# Reading a nanobody's interface with a BolA-like protein

The target, a BolA-like protein from Metakinetoplastina: MFRMTRLRMAITAADIEAKLRNSEKLKPVHGVKVVDVSGGCGSFFNITVTSAAFRDRSLVQQHRLVNEVLKGEIPLIHGFSLTTKVE

The starting binder, a nanobody of 118 residues: EVQLVESGGGLVQPGGSLRLSCTASGMIFGIIEMGWYRQAPGNQRELAATIDSDGVITYADSVKGRFTISRDKNTVYLQMNSLKPEDTAVYYCHLFALINSETARFYWGQGTQVTVSS

Computed backbone of the complex, before any changes:
């Protein structure tokens, strides 16, 4: 008997980085650092985003903007820590 | 450390109501967003409702008009009315919060089962 098992693809640090760098909401992006801190399992990430889009926004608003960009990824991961910077 | 304590799930007949609550405790520098996601058997976890620090609310289309989210400080509530069998799922509280003056972190609750069945 031949059985196809659907495996869920783990979200990678590269997937998250690409999402952040290519976001129209975060342009211009000056830097993105994403580290999988779950030992490569794709379950928890440390994220730093540097973007001019954060200028004149409160810290809460900056983090909210990133959360909105990553809304598709959030249900697939255990969590993340996020630091935002303007420059 | 941050903890989420959920309550209010259970078994209810179609057309019934339930109210979920979730309280965040621990060292929280500021709440950015709270809410609920849900996961039915065999499905991915999906957004049900969120409320942010400005009071902006987002609902999934499937629950609009039936569910009402609200927040009082560190506690978020989900009033679920006109429940349907399709609403059967584990409901996970989520919290996005600043844990210090520069870093935010995302948290999930342990989940509470909601079952809508006659």
């Amino acid at each position: 008997m031949f059985r196809m098992t659907r495996l869920r693809m783990a979200i990678t640090a590269a997937d998250i980085e690409a999402k952040l760098r290519n976001s129209e909401k975060l342009k211009p992006v000056h830097g993105v650092k994403v580290v999988d801190v779950s030992g490569g399992c794709g379950s928890f990430f440390n994220i730093t985003v540097t973007s001019a889009a954060f200028r004149d926004r409160s810290l809460v608003q900056q983090h909210r903007l990133v959360n909105e960009v990553l809304k598709g990824e959030i249900p697939l991961i255990h969590g993340f820590s996020l630091t935002t910077k303007v420059e | 450390e941050v903890q989420l304590v959920e309550s209010g799930g259970g078994l209810v007949q179609p057309g019934g109501s339930l109210r979920l609550s979730c309280t965040a405790s621990g060292m929280i520098f500021g709440i950015i967003e709270m809410g609920w996601y849900r996961q039915a058997p065999g499905n991915q976890r999906e957004l049900a409702a969120t409320i942010d620090s400005d009071g902006v609310i987002t609902y999934a289309d499937s629950v609009k008009g039936r569910f009402t989210i609200s927040r009082d400080k560190n506690t978020v509530y989900l009033q679920m009315n006109s429940l349907k069998p399709e609403d059967t799922a584990v409901y996970y509280c989520h919290l996005f919060a600043l844990i210090n003056s520069e870093t935010a972190r995302f948290y999930w609750g342990q989940g509470t089962q909601v079952t809508v069945s006659s």

The site combines a helical face (target L59, V60, H63, R64 and N67), a strand running from G79 to T83 with F44 nearby, and a patch from I74 to H78. The binder's CDR3 loop lies along the strand and against the helix, CDR1 and CDR2 meet the helix, and the framework covers the patch. Numbering is sequential along each chain and follows no antibody scheme.

Every structure and binding outcome here is a prediction, with no laboratory measurement behind it. Each mutant is made from the running best and compared with it, beginning with the starting binder.

## The helical face

How do F to H at position 96 and L to N at position 98 affect recognition of the target? Predicted recognition suffers. In CDR3, F96 packs against target H63, N67 and F80, whereas H96 keeps only F80. L98 rests on target H63, but N98 merely grazes the helix. Making both side chains more polar may weaken a hydrophobic contact surface.

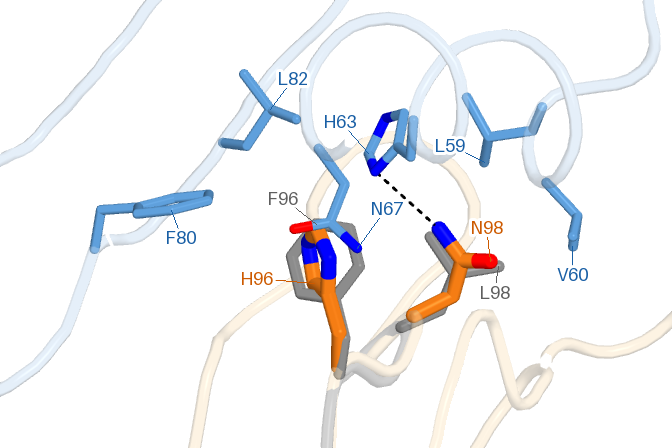
F to H at position 96 and L to N at position 98 near target H63, N67 and F80, with old side chains gray, new ones orange and target residues blue. These views use one predicted model apiece and draw its polar contacts as dashes; the text follows the consensus of the predictions, so the two can differ.

How would you rate D to L at position 54, in CDR2? Most likely neutral for predicted binding. The salt bridge to target R64 gives way to packing against the same arginine, which may compensate for it.

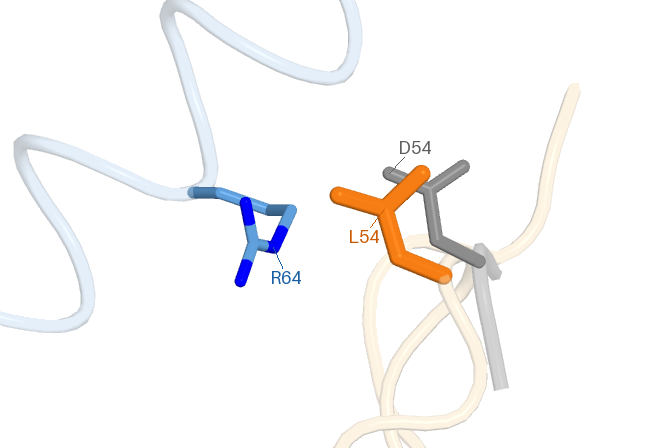
D to L at position 54 beside target R64.

With L to I at position 98 and A to F at position 104, would the binder hold on more firmly? No, less firmly, the prediction says. F104 adds contacts with target L59 and L82, but I98 has no stable contact. Binder I32 and D52 also stop packing on target R64, and binder E33 loses its hydrogen bond to target N67. Either mutation could be unsettling the fit.

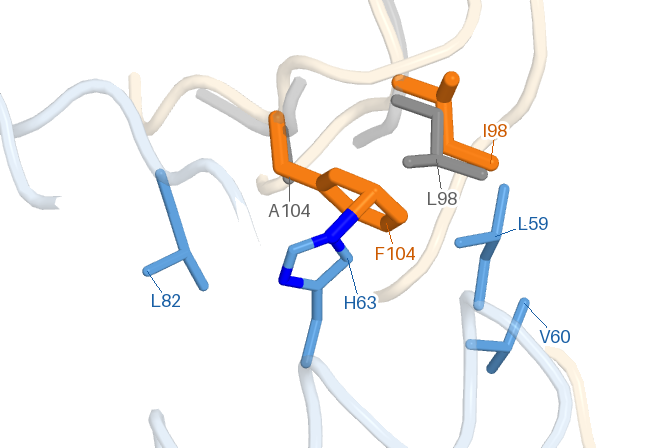
L to I at position 98 and A to F at position 104 near target L59, H63 and L82.

Following T to I at position 103 and A to D at position 104, how does the binder compare with the running best? It is expected to bind comparably. D104 gains hydrogen bonds to target H63 and N67, while I103 cannot keep threonine's bond to target T83. Binder E33 also lets go of N67, so gains and losses may cancel.

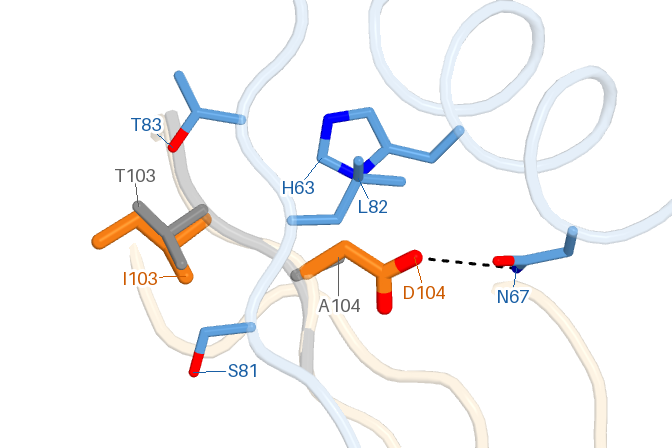
T to I at position 103 and A to D at position 104 near target H63, N67 and T83.

What does L to N at position 98 do to recognition on its own? In the model, it looks essentially the same. A hydrogen bond to target H63 replaces the leucine's packing. This points to H96, alone or in combination, as the trouble in the first mutant.

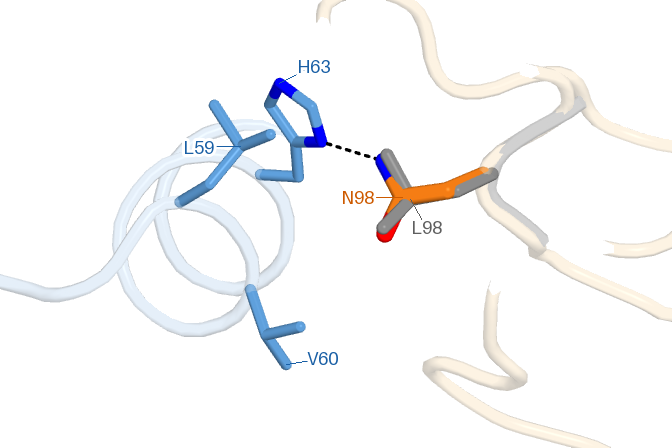
L to N at position 98 beside target L59, V60 and H63.

How does L to K at position 98 rate? Most likely harmful to predicted binding. The lysine packs on target L59 instead of H63, binder I32 leaves target R64, and the bond from binder E33 to target N67 disappears. Since asparagine is tolerated, lysine's length or positive charge is a likelier problem than polarity itself.

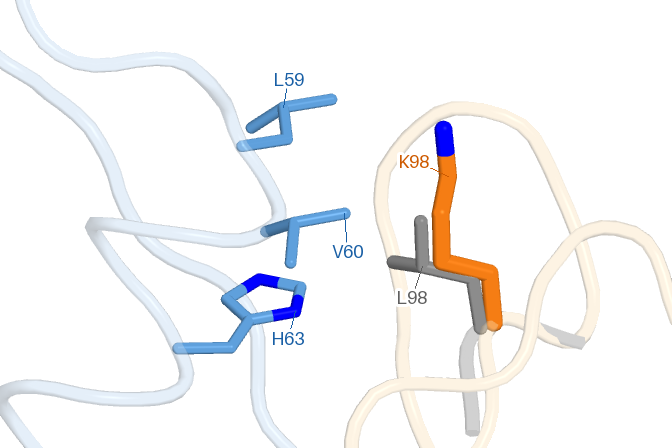
L to K at position 98 beside target L59, V60 and H63.

## CDR3 along the strand

Would A to P at position 104 give a firmer hold? No, the predicted hold is far weaker, and no reliable bound arrangement emerges. A104 packs on target H63 and shares a backbone hydrogen bond with target L82. Proline lacks an amide hydrogen and restricts the backbone, so it probably disrupts this pairing.

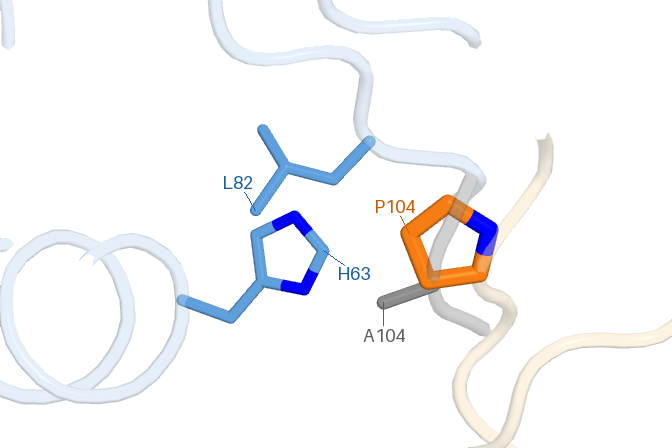
A to P at position 104 beside target H63 and L82.

After T to S at position 103 and R to Y at position 105, how does binding compare? It is predicted to be worse than in the running best. S103 preserves the hydrogen bond to target T83. Y105 packs on target F44, as arginine does, but trades the hydrogen bond to target S81 for packing. That makes tyrosine the likelier cause, though neither mutation is tested alone.

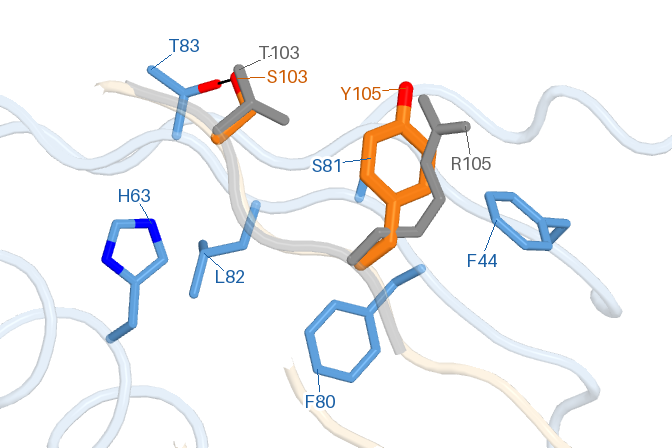
T to S at position 103 and R to Y at position 105 near target F44, S81 and T83.

How does A to S at position 104 affect recognition? Predicted recognition improves greatly, and this mutant becomes the running best. Serine keeps alanine's packing on target H63 and backbone bond with L82, and adds a hydrogen bond to H63. Binder W108 also picks up target P75. Aspartate bonds to H63 too, without a net gain in its double mutant, so serine's small, uncharged side chain may matter as much as the bond.

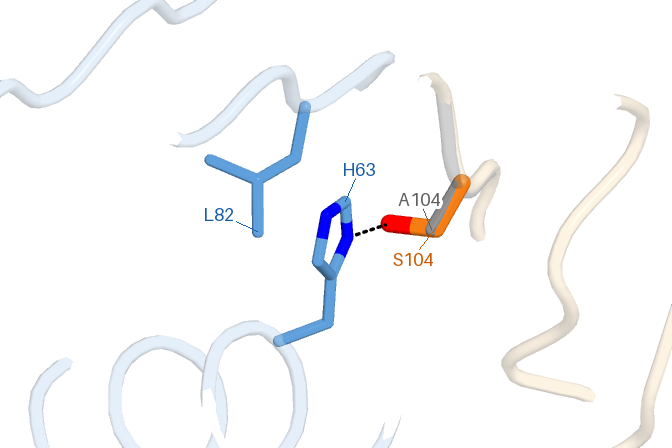
A to S at position 104 beside target H63 and L82.

How would you rate F to L at position 106? Most likely beneficial to predicted binding, so L106 joins S104 in the running best. Leucine retains the packing on target I74, G79 and F80 and the backbone bond with F80, and also reaches I77. Binder L98 gains target V60, although binder R105 loses its bond to target S81. A branched side chain may fit this hydrophobic spot better than a flat ring.

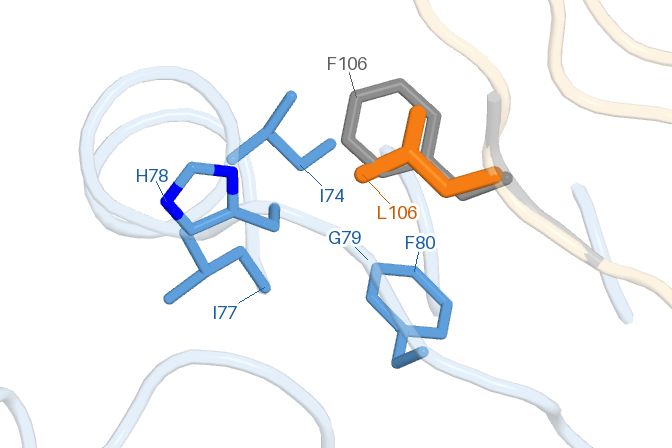
F to L at position 106 near target I74, I77, G79 and F80.

Would T to F at position 103, together with L to F at position 106, tighten the grip? No, it is expected to loosen. F103 only brushes the target and loses the hydrogen bond to T83. The restored F106 keeps its backbone bond but no longer packs on target I77 or F80. This fits the preference for leucine, leaving the share due to F103 uncertain.

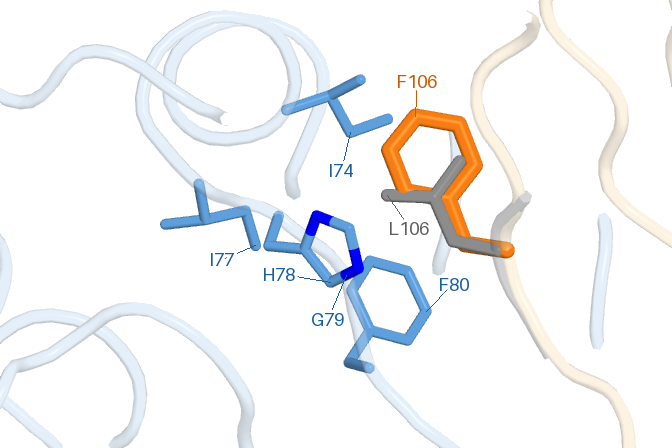
L to F at position 106 near target I74, I77 and F80.

## The loops around the helix

With S to N at position 53 and S to H at position 101, how does the binder compare with the running best? Modelled binding is comparable. In CDR2, N53 keeps serine's hydrogen bond to target R64 and adds packing on V60. In CDR3, position 101 only skims target L59 with either side chain.

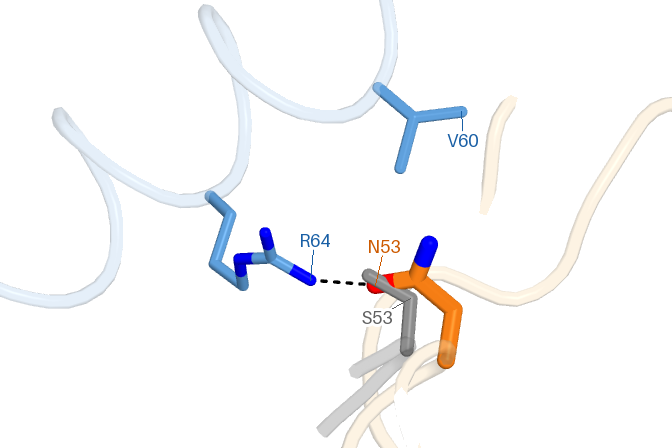
S to N at position 53 beside target V60 and R64.

Does E to K at position 102 alter recognition? It looks essentially unchanged in the prediction, although binder L98 slips off target V60. Both side chains make only glancing contact around target L59, H63 and the end of the strand, which probably explains why reversing the charge matters so little.

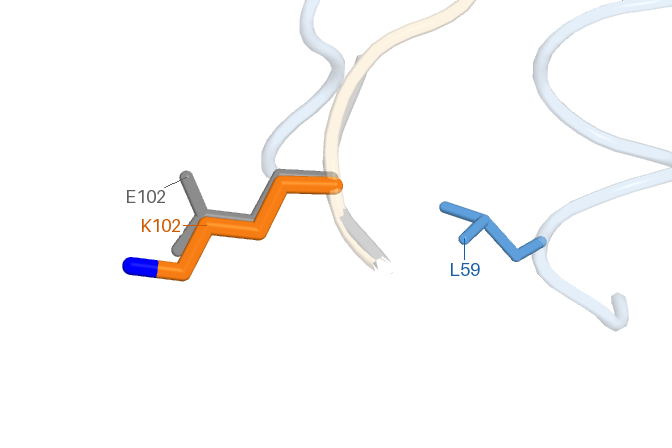
E to K at position 102 near target L59.

How do I to P at position 32 and L to M at position 98 rate? Most likely harmful to predicted binding. In CDR1, P32 keeps target R64 but exchanges H63 for V60, while M98 keeps target L59 and H63 but loses V60. Proline may distort the loop, or flexible methionine may pack less snugly. The pair cannot tell us which.

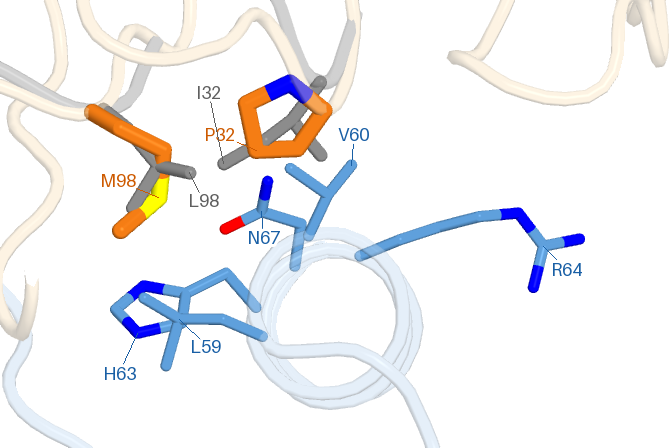
I to P at position 32 and L to M at position 98 near target L59, V60, H63 and R64.

Given L to Y at position 98 and S to D at position 104, would the binder hold more firmly? No, far less firmly, by the prediction. Y98 replaces packing on target V60 with a hydrogen bond to its backbone, and D104 keeps serine's contacts. Despite some new contacts along CDR3, binder I32 loses target H63 and R64, and binder E33 loses target N67. Burying a charge or an extra hydroxyl may be costly, but the two effects are not separated.

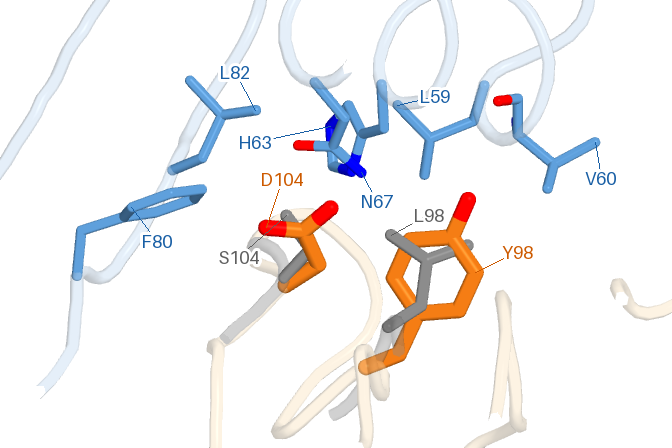
L to Y at position 98 and S to D at position 104 near target V60, H63 and L82.

Following I to K at position 57, how does binding compare with the running best? It is predicted to be about the same. Neither side chain at this CDR2 position makes lasting contact with the target.

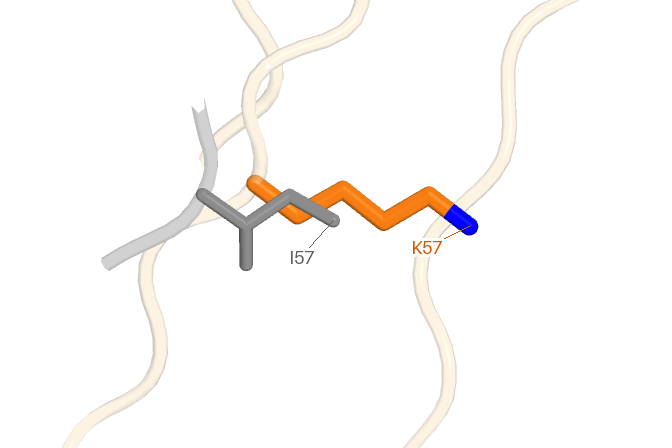
I to K at position 57, with no target residue close enough to be drawn.

What happens to recognition when I to K at position 57 comes with L to F at position 98? Predicted recognition improves, and both mutations enter the running best. K57 still has no steady contact and is neutral alone, so F98 probably deserves the credit. It packs on target L59, V60 and H63, just as leucine does, and its larger ring may cover them more fully. Binder F96 shifts from target H63 to I74, binder L106 leaves I74, and binder E33 loses target N67, so the contacts alone do not explain the gain.

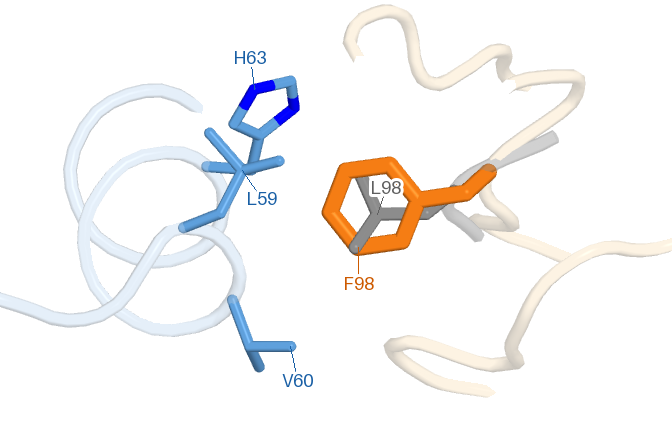
L to F at position 98 against target L59, V60 and H63.

## What this target wants

The best design overall carries K57, F98, S104 and L106. It is predicted to bind far better than the starting binder, with a confidently modelled interface.

Its sequence: EVQLVESGGGLVQPGGSLRLSCTASGMIFGIIEMGWYRQAPGNQRELAATIDSDGVKTYADSVKGRFTISRDKNTVYLQMNSLKPEDTAVYYCHLFAFINSETSRLYWGQGTQVTVSS

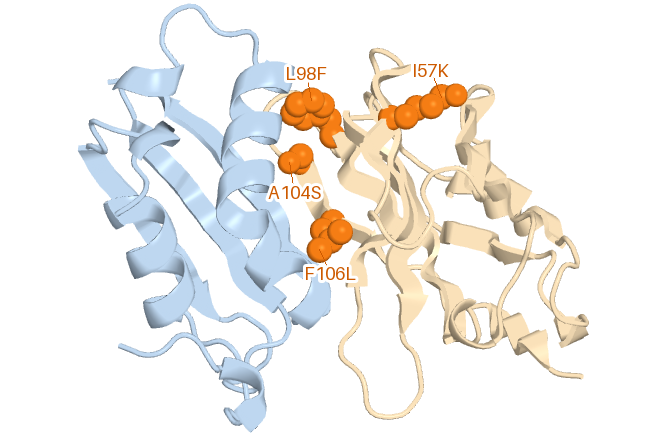
The final complex, with the target pale blue, the binder pale orange and side chains that differ from the start shown as orange spheres.

The predictions favor a CDR3 that pairs its backbone with the target's strand, from binder position 104 to target L82 and from 106 to F80. They favor a small, uncharged hydrogen-bonding serine at 104 beside target H63, and leucine over phenylalanine at 106. They also favor phenylalanine at 98, across target L59, V60 and H63, and keeping binder F96 against target F80.

Around this core, binder D52, S53 and D54 meet target R64, while framework residues Y37, Q44, R45 and W108 cover the patch from target I74 to H78. Binder positions 53, 54, 57, 101 and 102 tolerate the mutations tried.

The clearest things to avoid are proline at 104 and lysine at 98. Double mutants also counsel caution with histidine at 96, proline at 32, tyrosine at 105, and phenylalanine or aspartate at 104, though their individual effects on predicted binding remain uncertain.